# Substitutions in a minibinder against a Verrucomicrobiales four-helix bundle

A loop phenylalanine, flanked by an arginine and a histidine, marked one end of the site on the target, a four helix bundle protein from Verrucomicrobiales. The binder was a helical protein of 83 residues. All structures and binding outcomes here were predicted by computation, not measured.

Target sequence: MDPEPTKTFEDLEAWKSGREFRIFVFRNILPILTKAREYDLGDQLKRSSRSVTHNIAEGHGRFHFLDNYRFCSQARGSLNEVLDQIITCHDDSLISNDLYESGRDHFNKTLRILNGYMSWLKRSAQQQAPKKPLN

Starting binder: MLTEEQKEYLEKLLKMRKNFLYHAVRWFHKEGVPAEEIEEFYEVLANGSRKYLKEAGFSDEVVDEFLKEAKEFFEKQLEEVTS

In silico complex, binder last:
């Protein structure tokens, strides 16, 4: 029996933190890019920020810890892309220093939680049964 | 077509999935995630499970049945926290 309904929730926290970052991007950065007619950068940022939560959730769907870990690794790649695109916005003077620093704060929080979750997944993978069923 | 071992495996996975969904829905709700986004989380998770079960060799029919039951359970949990 599972003894703990409120135990570790690093898996859920990683998703929630990624969601908060995506909301930050959608509310604060994308409108600026649209007004500046930066449609390509805006589309990249939309895709990257959505990909963070998408990969975390898809990994949860896998019943194999190593598969989940690999999806979380993809989420981390997408997270780094979001940061790079925010850096680009800042380098091109499209967003203020305050927005840039807020974006970095969101990035750092999500990265920290995701790395912790990935470490747990890697350790857990040592104990899991083979991926393919019999027959 | 399913062996007894395959049936037991699927039943175990479904029980694990239901237990996870019970807790995840309540946790997300308490944390202020809107119902529509909890639904999106479930749909992406279910797609990952579909791919996993297909890679494991189960037919579309078996996978559809598994996911139908999981979705019904999910919807019940979501209704309970948002009603």
């Amino acid at each position: 029996m599972d003894p703990e309904p409120t135990k570790t929730f690093e898996d859920l926290e990683a998703w929630k933190s990624g969601r908060e970052f995506r909301i930050f991007v959608f509310r604060n950065i994308l409108p600026i890019l649209t007004k500046a007619r930066e449609y390509d950068l805006g589309d990249q940022l939309k895709r990257s920020s959505r990909s963070v939560t998408h990969n975390i959730a898809e990994g949860h769907g896998r019943f194999h810890f190593l598969d989940n870990y690999r999806f979380c690794s993809q989420a981390r790649g997408s997270l780094n892309e979001v940061l790079d695109q925010i850096i680009t916005c800042h380098d091109d003077s499209l967003i203020s220093n305050d927005l840039y620093e807020s974006g970095r704060d969101h990035f750092n929080k999500t990265l920290r939680i995701l790395n912790g979750y990935m470490s747990w997944l890697k350790r857990s993978a040592q104990q899991q049964a083979p991926k393919k069923p019999l027959n | 077509m399913l062996t007894e071992e395959q049936k037991e495996y699927l039943e175990k996975l479904l029980k694990m999935r239901k237990n996870f969904l019970y807790h995840a829905v309540r946790w997300f709700h308490k944390e202020g995630v809107p119902a529509e986004e909890i639904e999106e989380f479930y749909e992406v998770l279910a797609n990952g499970s579909r791919k996993y079960l297909k890679e494991a060799g189960f037919s579309d029919e078996v996978v559809d049945e598994f996911l139908k039951e999981a979705k019904e359970f999910f919807e019940k949990q979501l209704e309970e926290v948002t009603s």

The binder's first helix lay along target F9, L12, W15 and K16. Its second ran from target R19 past A57 and H60 to the loop holding R62 and F63. Each mutant was made from the best design so far and compared with it.

## Y52F

Y52F had a positive predicted effect and was kept. Binder Y52 had rested on target R62 and F63 and hydrogen-bonded to the backbone of K131. Phenylalanine gave up that bond but extended the packing to H64, suggesting that the ring mattered more than the hydroxyl.

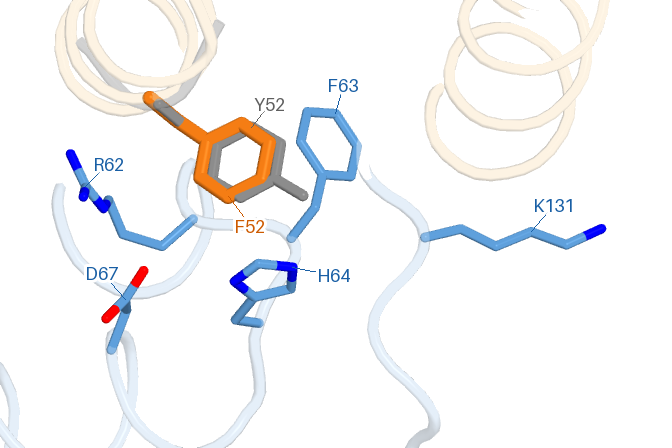
Y52F beside target R62, F63, H64 and K131, with the old side chain gray, the new one orange and the target's residues blue. Each close-up shows one of several predicted models, with close polar atoms joined by dashes; the discussion ignores those that don't recur across predictions.

## L45I

With L45I, the modelled interaction got much weaker. Leucine had packed against target H60 and G61, whereas isoleucine met A57 and G61. Binder F41 also lost touch with H60. Since the two side chains are isomers, shape probably mattered here, perhaps through the packing around H60.

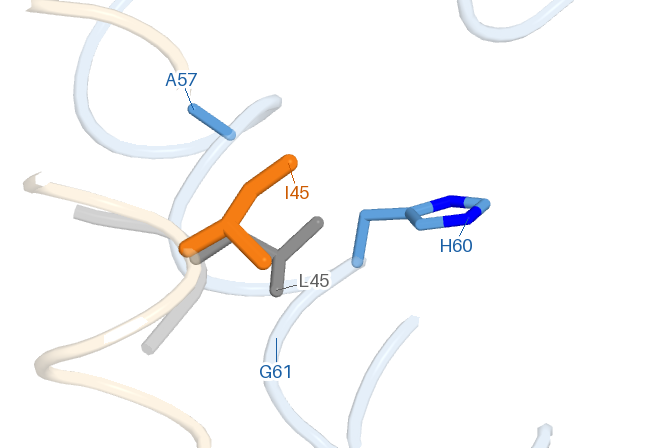
L45I with target A57, H60 and G61.

## F20Y

The predicted effect of F20Y was negative. The ring stayed on target L12 and H60 and additionally reached T6, while binder Y9 and F58 picked up target L134. These added contacts did not explain the decline.

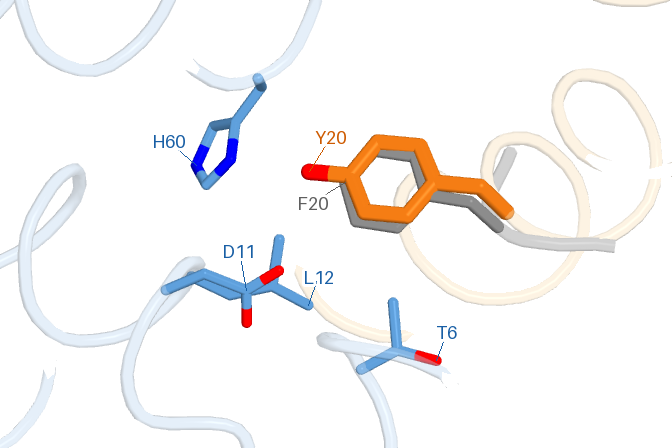
F20Y with target T6, L12 and H60.

## V44M, G48R and K68E

Together, V44M, G48R and K68E had a strongly negative predicted effect, leaving no reliable binding pose. Binder V44 had sat against target H54, A57 and E58, G48 had grazed E58, G61 and R62, and K68 had made no consistent contact. Longer side chains at 44 and 48 may have crowded the target, though neither was tested alone.

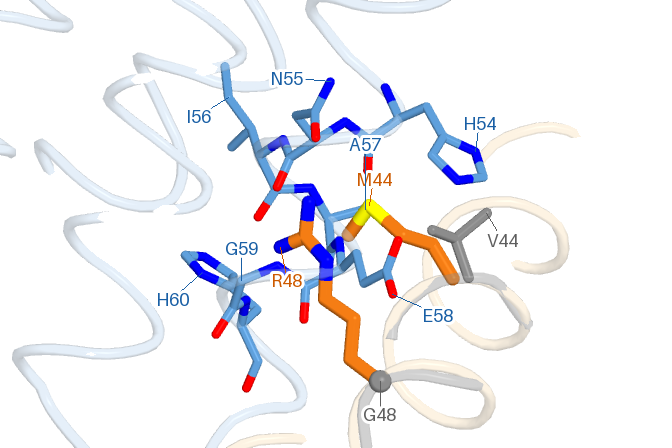
V44M and G48R laid onto the earlier design's pose, near target H54, A57, E58 and H60.

## E5D, Q6H, P34G and L45F

The mutant carrying E5D, Q6H, P34G and L45F showed a far weaker modelled interaction and could not be placed with confidence. Binder positions 5 and 6 had lacked steady target contacts, and P34 had only brushed target R19. A bulky ring at 45, against target H60 and G61, was a plausible but unproven cause.

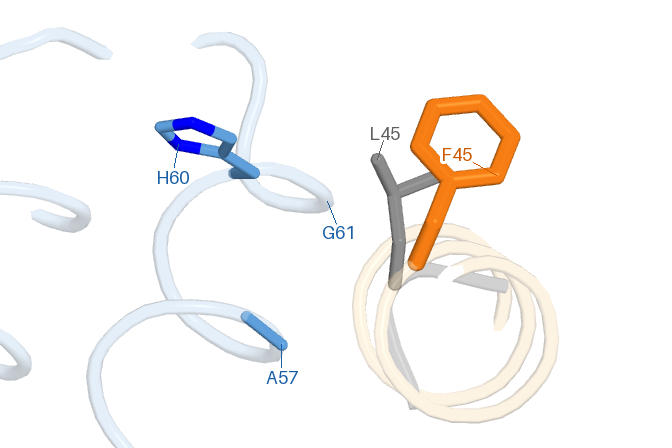
L45F laid onto the earlier design's pose, with target A57, H60 and G61.

## M16I, V33I and L45V

M16I, V33I and L45V strengthened the modelled interaction, and all were carried forward. Binder I16 packed on target F63, which methionine had scarcely reached, and I33 added target R19 to the existing W15 contact. V45 exchanged target G61 for A57 but, unlike isoleucine, retained H60. A closer nonpolar fit may have helped, although the credit could not be divided.

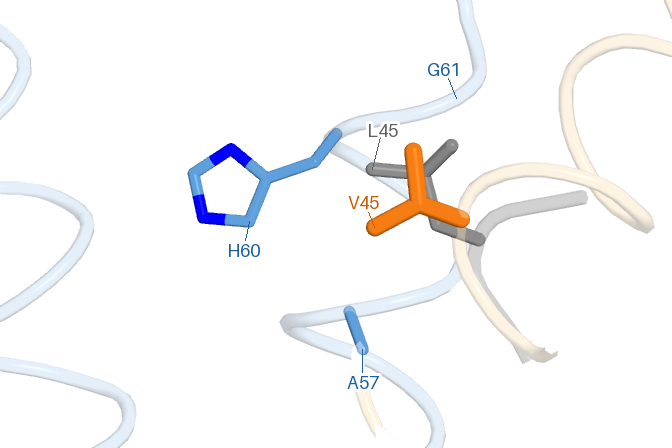
L45V with target A57, H60 and G61.

## R17K, F20E, V44A and N47K

The combination of R17K, F20E, V44A and N47K had a positive predicted effect and became the best design so far. Binder K17 kept arginine's hydrogen bond to the target H60 backbone, but packed on G61 instead of bonding to it. E20 traded packing on target L12 and H60 for a hydrogen bond to the T6 backbone. The smaller A44 held target H54 and A57 and released E58, where K47 now packed.

Elsewhere, binder K12, L13 and I16 gained target P3, while binder I16 and F66 left F63. The gain may have reflected this engagement of the target's N-terminal loop, but no substitution was isolated.

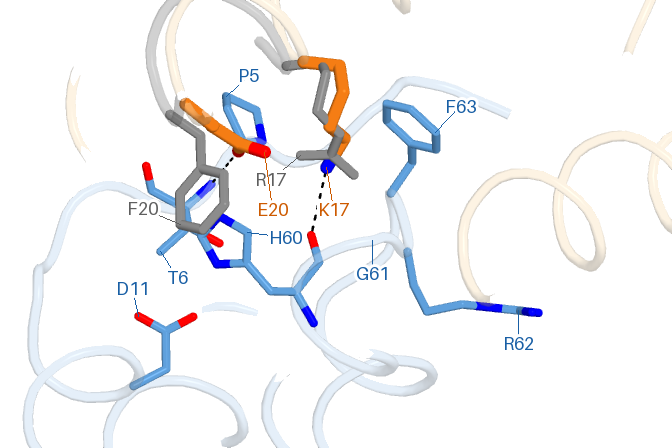
R17K and F20E with target T6, H60, G61 and F63.

## F28M

F28M alone made the modelled interaction much weaker. Phenylalanine had bridged target L12 and W15, while methionine reached only W15. The binder also lost contacts with target P3, P5 and G61, despite gains at F63. A broad, rigid ring probably filled this hydrophobic patch better than a flexible chain.

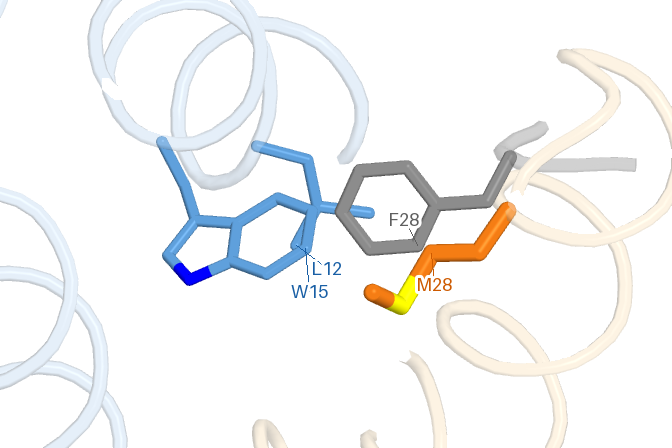
F28M with target L12 and W15.

## E31P, K47L and F52D

For E31P, K47L and F52D, the predicted effect was strongly negative, and no dependable pose emerged. The substitutions removed binder E31's salt bridge to target K16, the lysine beside target E58, and the ring on target R62, F63 and H64. Proline could also have distorted the first helix.

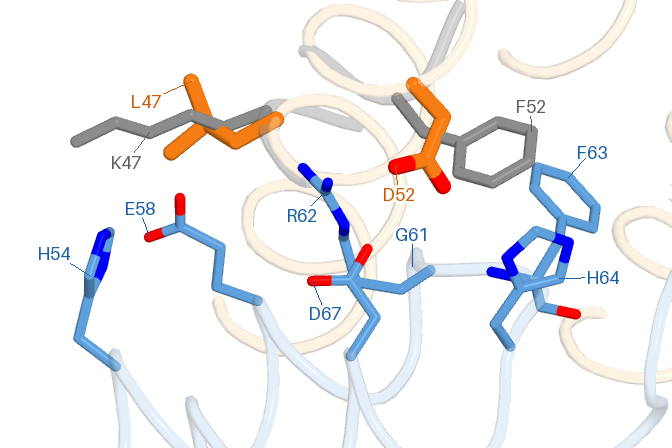
F52D and K47L laid onto the earlier design's pose, near target E58, R62, F63 and H64.

## L13V, K51E and F52W

The modelled interaction weakened sharply with L13V, K51E and F52W. Binder V13 kept target F63 but lost P3. E51 replaced a salt bridge to target E58 with a like-charge approach, although it paired with R62 and binder K47 now bridged to E58. W52 bonded to the target G61 backbone but lost H64. Repulsion and lost packing may both have outweighed the new bonds.

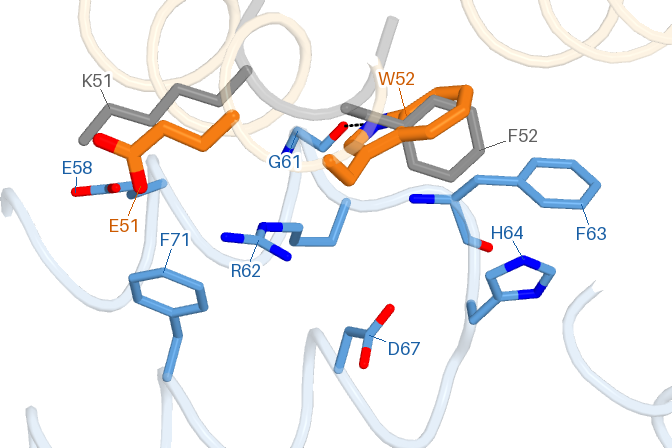
F52W and K51E with target E58, G61, R62, F63 and H64.

## E31S, F41I and F52A

E31S, F41I and F52A had a large negative predicted effect, with no credible pose. Binder F41 had spanned target L12, W15, A57 and H60, F52 had covered the loop around target F63, and E31 had paired with target K16. All three side chains shrank, probably removing too much of the interface at once.

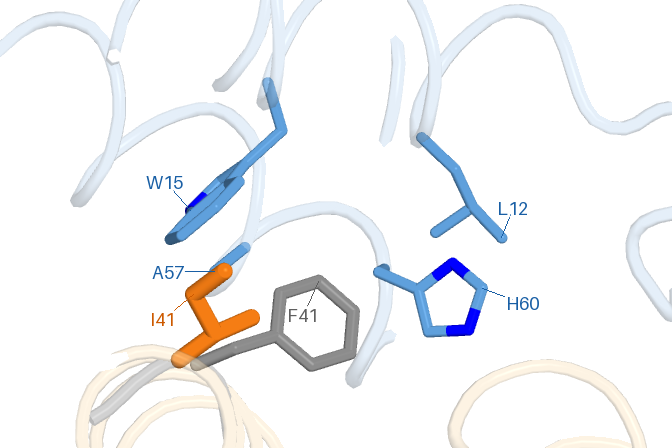
F41I laid onto the earlier design's pose, with target L12, W15, A57 and H60.

## E55Y

E55Y left the modelled interaction far weaker. Glutamate had formed a salt bridge with target R62, whereas tyrosine found no stable partner, and binder contacts with target P3 and P5 also lapsed. The charge pair was apparently worth more than any repulsion from nearby target D67.

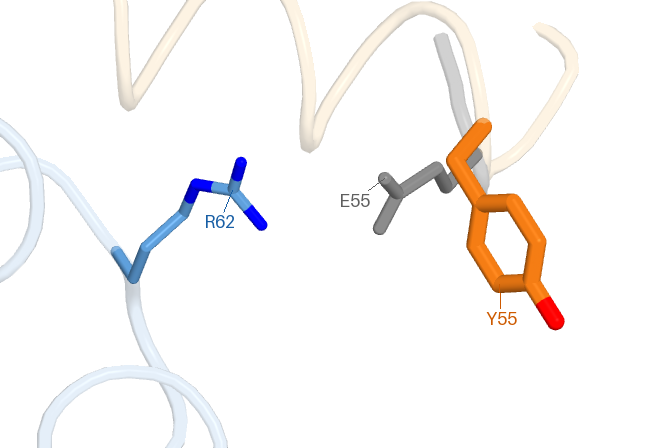
E55Y with target R62.

## F52Y

The reversion F52Y had an essentially neutral predicted effect and was not adopted. Tyrosine preserved the packing on target R62, F63 and H64 and added a hydrogen bond to H64. The original tyrosine had not packed on H64, so the earlier benefit of phenylalanine may have come from that contact rather than from losing the hydroxyl.

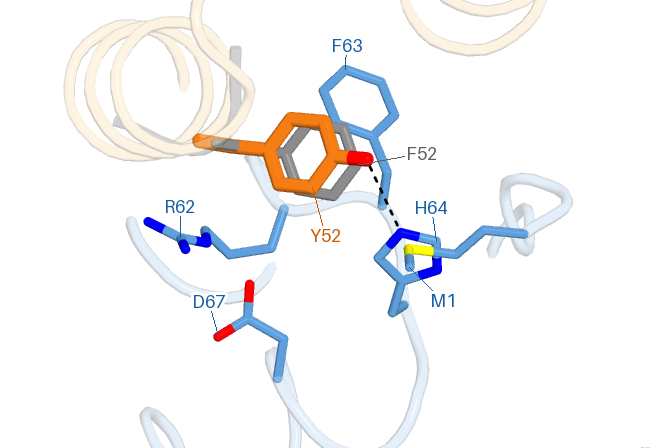
F52Y with target R62, F63 and H64.

## Y9W, W27Y, G48T and S49H

With Y9W, W27Y, G48T and S49H, the modelled interaction got much weaker and the pose became uncertain. Binder Y9 had been peripheral, but W27 had covered target F9, L12, E13 and K16. Binder G48 and S49 had hydrogen-bonded to target R62 and G61, respectively. A smaller ring at 27 or extra bulk against the loop could have been responsible.

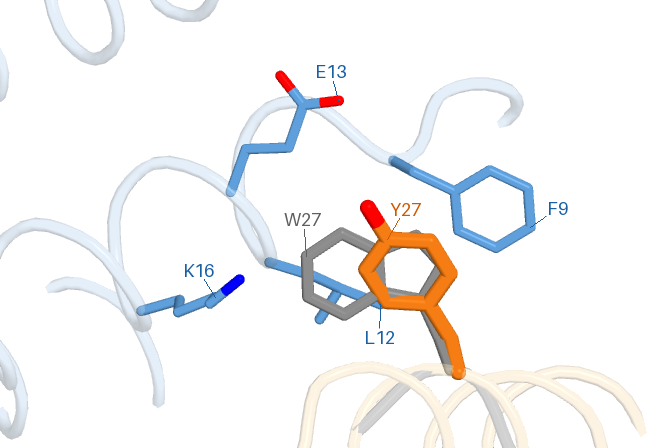
W27Y laid onto the earlier design's pose, with target F9, L12, E13 and K16.

## A44P, V45L, K47N and F52Y

The predicted effect of A44P, V45L, K47N and F52Y was strongly negative, and no trustworthy pose was found. Tyrosine at 52 had been neutral alone, and L45 and N47 had been tolerated in earlier designs. Suspicion therefore fell on proline, which could have disrupted the binder's second helix where A44 met target H54 and A57.

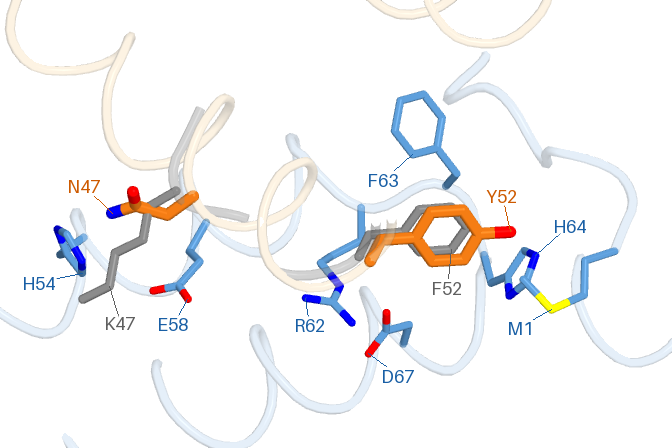
F52Y and K47N laid onto the earlier design's pose, near target E58, R62, F63 and H64.

## I33V, E37F, K47H and F66H

I33V, E37F, K47H and F66H greatly weakened the modelled interaction, leaving the binder without a convincing placement. Binder I33 had packed on target W15, K16 and R19, K47 had lain on E58, and F66 had only skimmed F63. Losing binder E37's salt bridges to target R19 and R22 was a likely contributor, though it was not tested separately.

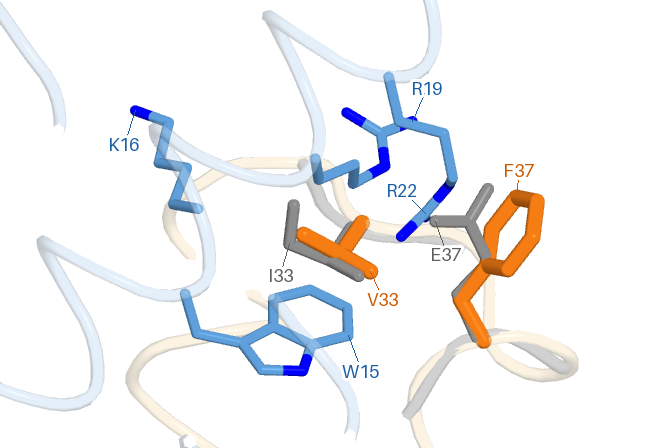
E37F and I33V laid onto the earlier design's pose, with target W15, K16, R19 and R22.

## The final design

The best design overall carried M16I, R17K, F20E, V33I, V44A, L45V, N47K and Y52F. Its modelled interaction was far stronger than that of the starting binder, and its interface was predicted with confidence.

Final binder: MLTEEQKEYLEKLLKIKKNELYHAVRWFHKEGIPAEEIEEFYEAVAKGSRKFLKEAGFSDEVVDEFLKEAKEFFEKQLEEVTS

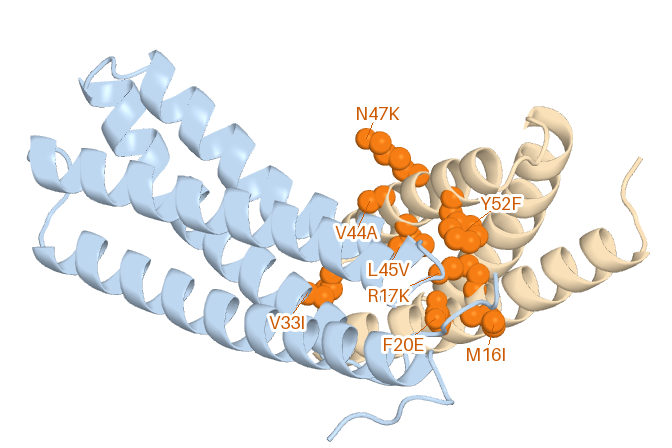
The final complex, with the target pale blue, the binder pale orange and the side chains that differ from the start as orange spheres.

## What the target wants from a binder

The predictions favored binder aromatics W27, F28 and F41 over the patch around target L12 and W15, and phenylalanine or tyrosine at 52 against target R62, F63 and H64. Small residues at binder 44, 45, 48 and 49 suited the close approach from target A57 to R62. Binder K17 and E20 bonded to the target backbone at H60 and T6, while L13 and I16 covered target P3.

The favored charges complemented the target's: binder E31 faced K16, E37 faced R19 and R22, K51 faced E58, and E55 faced R62. Single substitutions argued against methionine at 28, isoleucine at 45, tyrosine at 55 and, less strongly, tyrosine at 20. Combined substitutions suggested, with less certainty, avoiding helix prolines, added bulk beside target G61, smaller replacements for the interface aromatics and the loss of salt bridges.